# Mutating a nanobody against a Lactobacillus DUF1659 protein

The starting design was a nanobody of 121 residues, modelled against a DUF1659 domain-containing protein from Lactobacillus. All structures and binding outcomes described here were computed, and none was measured in an assay.

Target sequence: MKTNLVEQSVKFGFSGAKYKDNLKERTFKNLKLDADAQKVAQVGRALSTLQKDDGLQSAMLIQHHELELDANE

Starting nanobody: QVQLVESGGRLVQTGGSLRLSCAASGDWSNRSVEGWFRQAPGKEREFVAAIYWGGEMEYYADSVAGRFTISRDNAKNTVALQMNSLKPEDTAIYYCAAPSEGHKQPYAEYWGQGTQVTVSS

Backbone model:
């Protein structure tokens, strides 16, 4: 059974004393399917700096794969 | 060094539209993100929108999502913020910003001088 990556997003966790429980999570949808994970992490760190966070605590790629149900069976 | 210069801020009516521009100049060897922040009188500076330099990844604050669009012209090395459906709450000085590439900790930041946007009721 074949699968196809059809959608990707990233969830960043930003740490900072200004946030409830010292954490702000933001999910950014429609990430390019060929996005380089190293560059995605770099973006999260840059956003944390510009937002005056204490830092980037986490970054998670969320991938949606479609199953090909009728192909080649 | 890097210089960022905002332009396009002015007085507009509620419901109106405005386009801000941010020109970057200087020695940019590697850029990852450029963004817009805003500061209303007596308030802390807040994130508005950001765009990944090398790709089509756009990031928006919840308060502006669906109304503002950030875009980049790589040939002119400019970043624009298209602001639609403007509200009095959008009144602020708008700054463009970018982190520096480098090995410093924390990363150095570059900020423009700001451009005033005023939305009348």
């Amino acid at each position: 059974m074949k699968t196809n990556l059809v959608e990707q997003s990233v969830k960043f966790g930003f740490s900072g004393a200004k946030y409830k429980d010292n954490l702000k999570e933001r999910t950014f949808k429609n990430l390019k399917l060929d996005a380089d994970a190293q560059k995605v992490a770099q973006v999260g760190r840059a956003l944390s700096t510009l937002q005056k966070d204490d830092g980037l605590q986490s970054a998670m790629l969320i991938q949606h794969h479609e199953l090909e149900l009728d192909a080649n069976e | 060094q890097v210089q960022l210069v905002e332009s396009g801020g002015r007085l507009v009516q509620t419901g109106g539209s405005l386009r801000l521009s941010c020109a970057a100049s200087g020695d940019w060897s590697n850029r990852s993100v450029e963004g817009w922040f805003r500061q209303a009188p007596g308030k802390e500076r807040e994130f508005v929108a950001a765009i990944y330099w090398g790709g089509e990844m756009e990031y928006y604050a919840d308060s502006v999502a669906g109304r503002f669009t950030i875009s980049r012209d790589n040939a002119k090395n400019t970043v624009a913020l298209q602001m639609n459906s403007l509200k009095p709450e959008d009144t602020a000085i708008y700054y463009c910003a970018a982190p520096s590439e480098g090995h410093k900790q924390p990363y150095a930041e570059y900020w423009g001088q700001g451009t005033q946007v005023t939305v009348s009721s």

Residues are numbered sequentially along each chain, without an antibody numbering scheme. The nanobody lay mainly against a helical stretch of the target. Val33 of CDR1 rested on target Val43 and Ala46, while framework Phe37 met target Leu50 and Gln51, the latter also touched by binder Phe47. In CDR2, Tyr52 lay on target Lys39 and Val43, Glu56 on target Lys32, Met57 on target Leu31, and Tyr59 on target Phe28 and Val43. CDR3 placed Pro99 against target Ala46 and Leu50, and Tyr107 against target Thr49.

Each step mutated the best design so far and was compared with it. Mutated positions always belong to the binder.

## Step 1: Thr32 and Asp99

With threonine in place of Ser32 and aspartate in place of Pro99, affinity was estimated to be lower than at the start. Ser32 had only grazed target Gln42, but Pro99 had covered target Ala46 and Leu50. The variant could not be placed confidently, perhaps because a carboxylate is costly to bury against nonpolar residues.

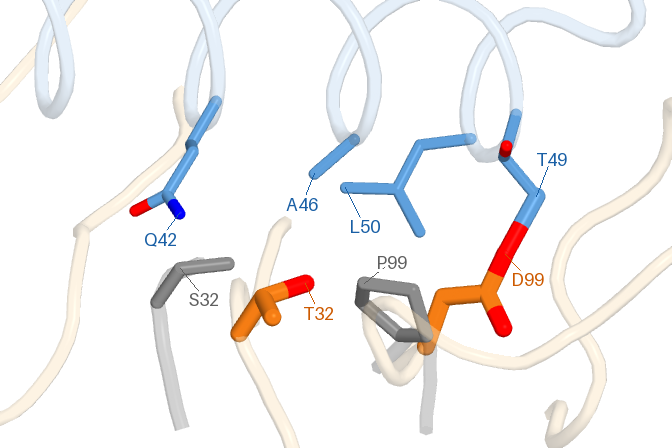
Asp99 and Thr32 near target Gln42, Ala46 and Leu50, with old side chains gray, new ones orange and target residues blue. These views use one predicted model apiece and draw its polar contacts as dashes; the text counts only contacts that most of the models share.

## Step 2: Met30, Ser33 and Lys59

After methionine was put in place of Asn30, serine in place of Val33 and lysine in place of Tyr59, the binder showed a predicted loss in affinity. No reliable pose emerged. Asn30 had made no lasting contact, whereas the other two mutations plausibly stripped hydrophobic cover from target Val43.

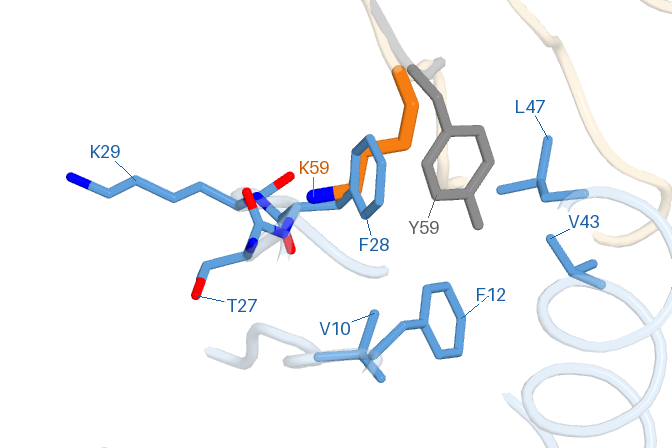
Lys59, overlaid on the earlier pose, near target Phe28, Val43 and Leu47.

## Step 3: Leu33, Lys56 and Asp109

The variant with leucine in place of Val33, lysine in place of Glu56 and aspartate in place of Glu109 was predicted to bind less tightly. Its position was uncertain. Leucine preserved hydrophobicity and Glu109 had scarcely reached the target, leaving repulsion between Lys56 and target Lys32 as one possible cause.

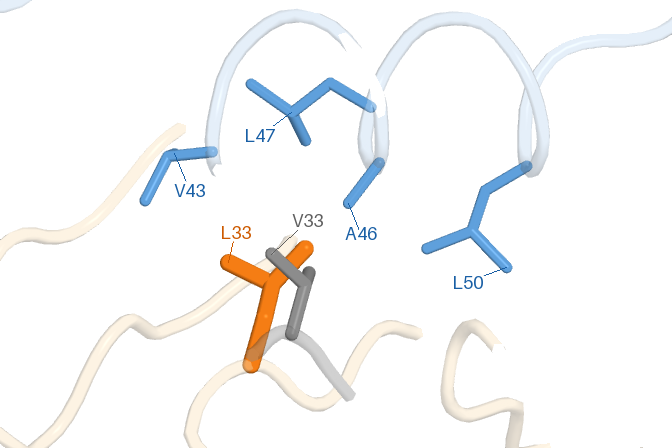
Leu33 near target Val43, Ala46, Leu47 and Leu50.

## Step 4: Arg32, Leu52 and Glu59

According to the prediction, arginine in place of Ser32, leucine in place of Tyr52 and glutamate in place of Tyr59 made the binder worse at holding the target. No dependable arrangement was found. Both tyrosines had rested on target Val43, and neither a smaller nor a charged side chain seemed likely to reproduce their broad packing.

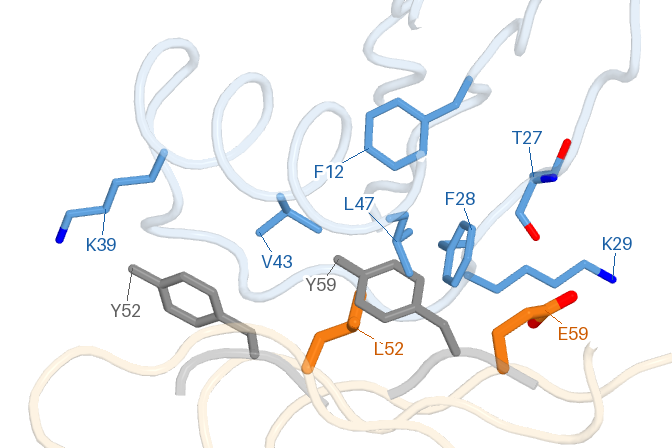
Glu59 and Leu52 near target Phe28, Lys39 and Val43.

## Step 5: Leu52 and Asp57

With leucine in place of Tyr52 and aspartate in place of Met57, the complex showed impaired predicted binding. The pose was unresolved. Leucine may have covered less of target Lys39 and Val43, and the short, charged aspartate was an unlikely partner for target Leu31.

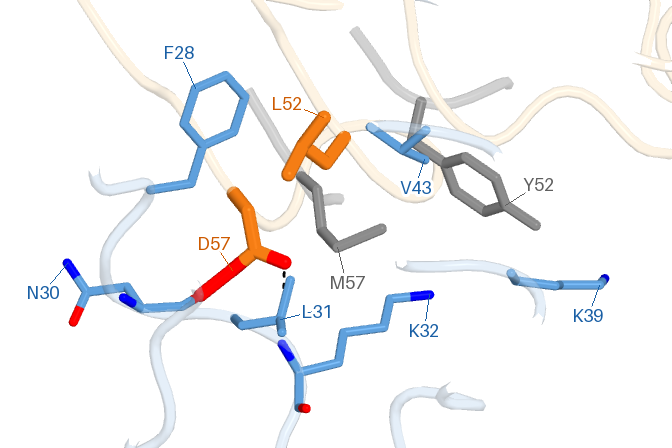
Asp57 and Leu52 near target Leu31, Lys32, Lys39 and Val43.

## Step 6: Gln56 and Ile98

Glutamine in place of Glu56 and isoleucine in place of Ala98 lowered the estimated affinity. Glutamine removed a negative charge beside target Lys32, while isoleucine added bulk where alanine had just brushed target Leu50. Without a trustworthy pose, either remained a possible cause.

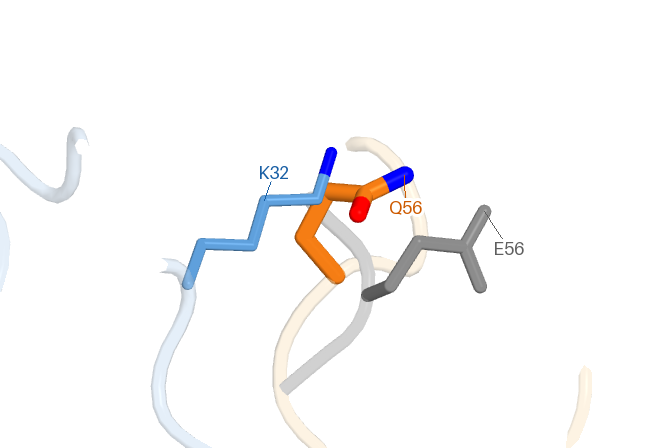
Gln56, overlaid on the earlier pose, beside target Lys32.

## Step 7: Asn32 and Arg56

Asparagine in place of Ser32 and arginine in place of Glu56 brought a predicted loss in affinity. The binder had no well-defined placement. As with lysine and glutamine at position 56, losing the acid beside target Lys32 may have mattered, although it was never tested alone.

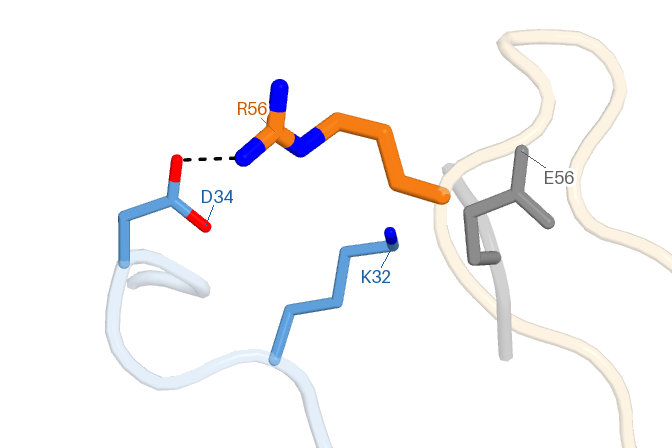
Arg56 near target Lys32 and Asp34.

## Step 8: Ile33 and Val97

The variant with isoleucine in place of Val33 and valine in place of Ala97 was predicted to bind less tightly. Both mutations enlarged nonpolar side chains, the first at target Val43 and Ala46, the second near target Leu50. The pose was uncertain and the earlier contacts offered no clear explanation, so the starting design still stood.

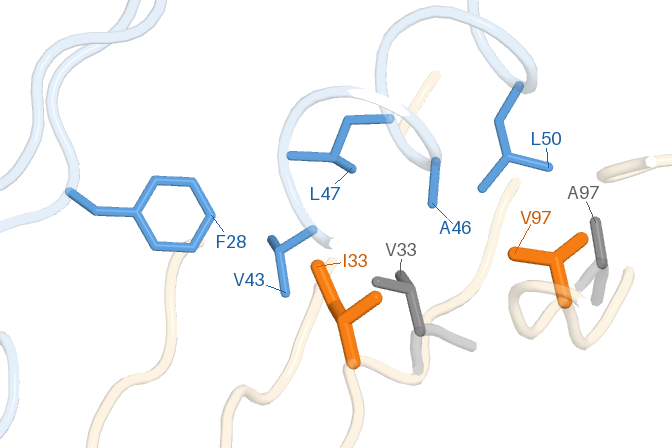
Ile33 and Val97 near target Val43, Ala46 and Leu50.

## Step 9: Phe32 and Val99

Phenylalanine in place of Ser32 and valine in place of Pro99 made the binder better at holding the target, according to the prediction. Where serine had only skimmed target Gln42, the ring now lay against both Gln42 and Ala46. Valine retained proline's contacts with target Ala46 and Leu50. Alanine's small side chain leaves room on a helix for a flat ring, which may explain the gain, though neither mutation was isolated. Both were carried forward.

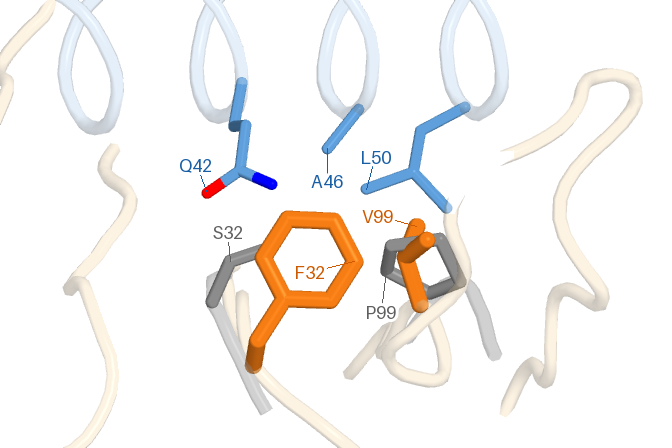
Val99 and Phe32 near target Gln42, Ala46 and Leu50.

## Step 10: Asp105 and Ala109

With aspartate in place of Gln105 and alanine in place of Glu109, predicted binding was impaired. Gln105 had been marginal to target Arg45, but in the best design so far Glu109 touched target Thr49 and formed a salt bridge with target Lys52. Alanine cannot make that pairing, a plausible reason why no secure pose was found.

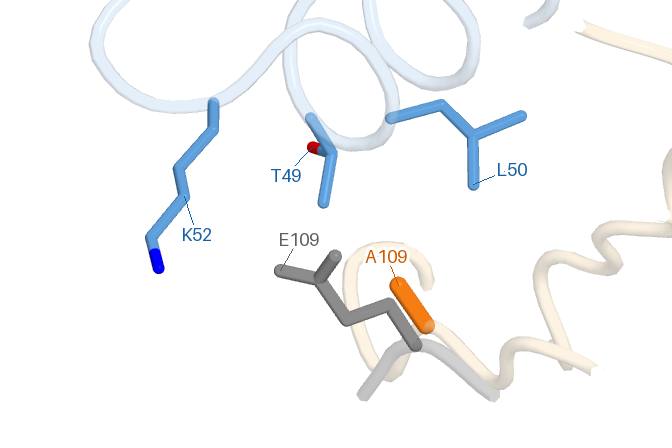
Ala109 near target Thr49, Leu50 and Lys52.

## Step 11: Trp99 and Leu107

Affinity was estimated to be lower with tryptophan in place of Val99 and leucine in place of Tyr107. The arrangement was unreliable. Tryptophan may have been too large for valine's site on target Ala46 and Leu50, and leucine removed a ring that by then rested on target Arg45 and Ala46.

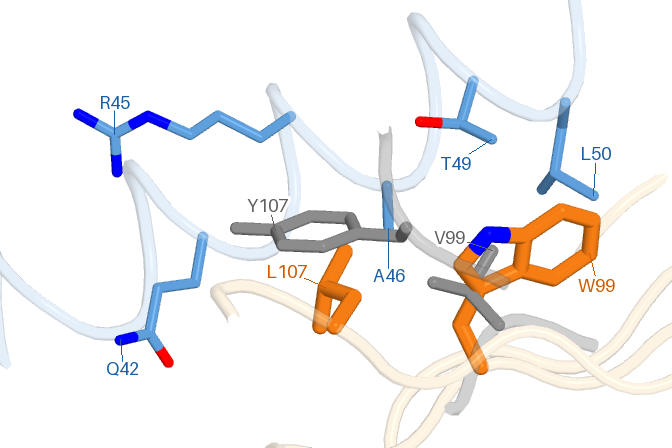
Trp99 and Leu107 near target Arg45, Ala46 and Leu50.

## Step 12: Ser54, Asp55 and Phe107

After serine was put in place of Gly54, aspartate in place of Gly55 and phenylalanine in place of Tyr107, the binder showed a predicted gain in affinity. Ser54 came lightly against target Lys39. Asp55 turned a faint contact with target Lys32 into a backbone hydrogen bond, and binder Met57 now reached that lysine too. Phe107 kept the packing on target Arg45 and Ala46, suggesting that the hydroxyl was dispensable. All three mutations were retained.

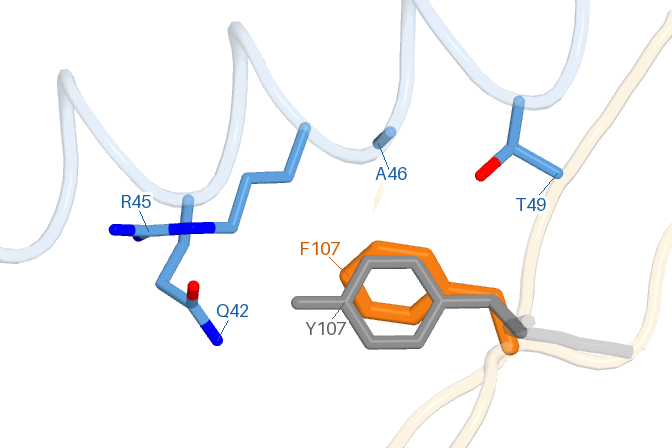
Phe107 near target Gln42, Arg45, Ala46 and Thr49.

## Step 13: Gly30, Asp57 and Gln101

The variant with glycine in place of Asn30, aspartate in place of Met57 and glutamine in place of Glu101 was predicted to bind far less tightly. No credible pose remained. Asn30 and Glu101 had made little or no contact, but Met57 had spanned target Leu31, Lys32 and Ala35, a surface probably ill served by a short, charged side chain.

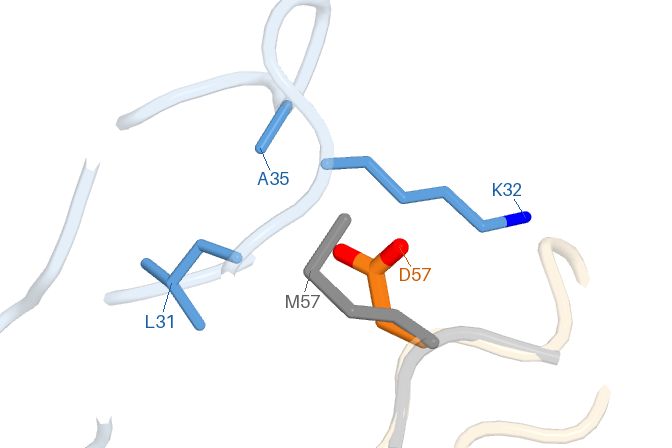
Asp57, overlaid on the earlier pose, near target Leu31, Lys32 and Ala35.

## Step 14: Ile33, Gln57 and Tyr105

According to the prediction, isoleucine in place of Val33, glutamine in place of Met57 and tyrosine in place of Gln105 made the binder better at holding the target. Ile33 stayed on target Val43 and Ala46, and Tyr105 settled against target Arg45. Gln57 kept contact with target Leu31 and hydrogen bonded to the backbone of target Asn30 and Lys32, although Asp55 lost its own bond. Longer than aspartate and uncharged, glutamine apparently combined packing with polar pairing along this loop. The three were carried forward together.

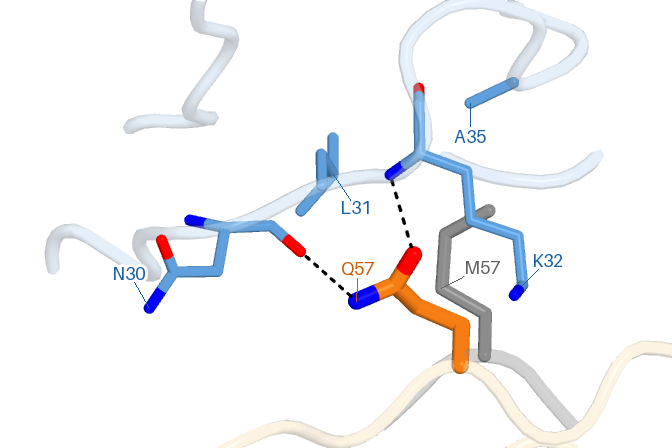
Gln57 near target Asn30, Leu31, Lys32 and Ala35.

## Step 15: Leu33 and Lys108

With leucine in place of Ile33 and lysine in place of Ala108, the complex showed improved predicted binding. Leu33 held target Val43 and Ala46 and also reached Leu47, while binder Val99 lost contact with target Ala46. Position 108 made no steady contact before or after, so leucine's deeper reach was the likelier cause. Its earlier appearance in step 3 had come with different companion mutations. Both changes were kept.

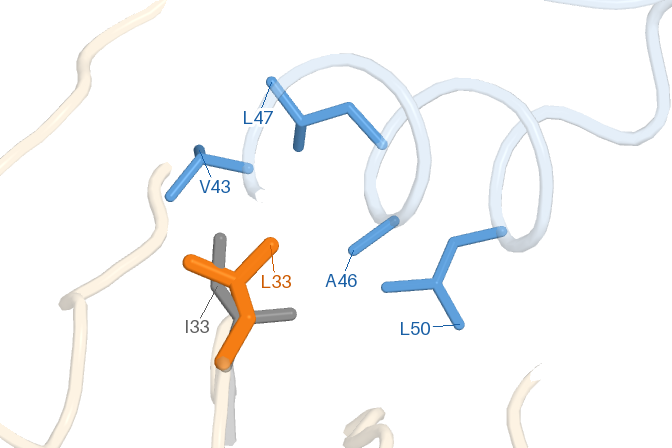
Leu33 near target Val43, Ala46, Leu47 and Leu50.

## Step 16: His32, Val33 and Arg59

Histidine in place of Phe32, valine in place of Leu33 and arginine in place of Tyr59 gave a far lower estimated affinity. The binder could not be positioned reliably. All three original residues had converged on target Val43, with Tyr59 also covering target Phe28 and Leu31, so the mutations probably dismantled much of the hydrophobic core of the interface.

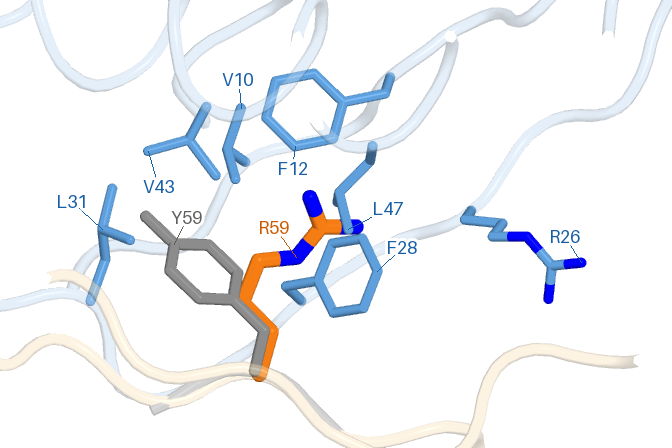
Arg59, overlaid on the earlier pose, near target Phe28, Leu31 and Val43.

## Step 17: Phe99 and Tyr107

Phenylalanine in place of Val99 and tyrosine in place of Phe107 brought a predicted loss in affinity. Phe99 extended from target Leu50 to Ala46 and Thr49, Tyr107 added target Gln42, and binder Tyr52 and Ser54 gained hydrogen bonds to target Gln42 and Lys39, respectively. However, Phe32 lost target Val43, Leu33 lost target Leu47, and Asp55 lost target Lys32. The added bulk may have shifted the binder, trading buried packing for less valuable contacts.

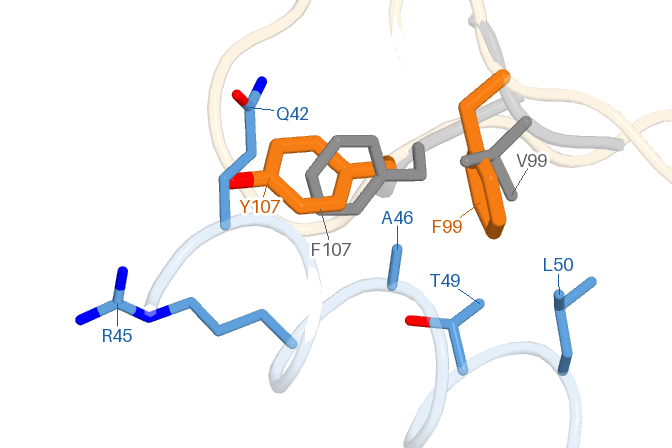
Tyr107 and Phe99 near target Gln42, Arg45, Ala46, Thr49 and Leu50.

## Step 18: Asp59, Ser98 and Leu99

The variant with aspartate in place of Tyr59, serine in place of Ala98 and leucine in place of Val99 was predicted to bind far less tightly. Its pose was indeterminate. The changes near target Leu50 were chemically modest, whereas aspartate put a charge where a ring had covered target Phe28, Leu31 and Val43, making it the likeliest cause.

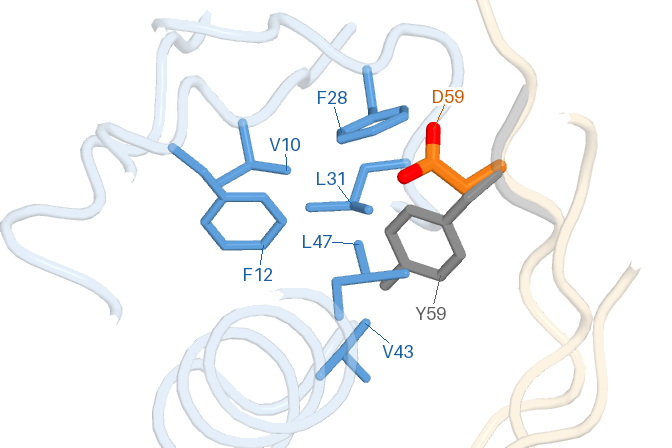
Asp59, overlaid on the earlier pose, near target Phe28, Leu31 and Val43.

## The resulting design

The best design overall came from step 15 and combined the mutations of steps 9, 12, 14 and 15. Its interface was modelled with confidence, and its predicted binding was far better than that of the starting design.

Final nanobody: QVQLVESGGRLVQTGGSLRLSCAASGDWSNRFLEGWFRQAPGKEREFVAAIYWSDEQEYYADSVAGRFTISRDNAKNTVALQMNSLKPEDTAIYYCAAVSEGHKYPFKEYWGQGTQVTVSS

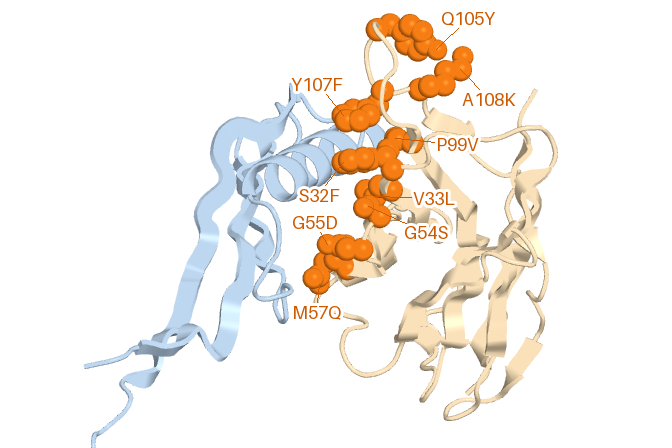
The final complex, with the target pale blue, the binder pale orange and side chains that differ from the start as orange spheres.

## What the predictions favor

The predictions favored hydrophobic cover of the target helix: phenylalanine at binder position 32 over Gln42, Val43 and Ala46, leucine at 33 reaching Leu47, and phenylalanine at 107 on Arg45 and Ala46. Compact valine at 99 shared target Leu50 with binder Phe37, Ala97 and Trp111. Binder Tyr52 and Tyr59 flanked target Val43, and binder Phe47 joined Tyr59 on target Phe28.

Around this core, the favored residues were polar. Binder Gln57 paired with the target loop's backbone, Asp55 lay against target Lys32, and Glu101 and Glu109 formed salt bridges with target Lys39 and Lys52, respectively.

The predictions argued against charge at binder positions 59 and 99, aspartate at 57, side chains larger than valine at 99, leucine at 52, and removal of the acids at 56, 101 and 109. Because every step combined mutations, these preferences for individual positions remain inferences.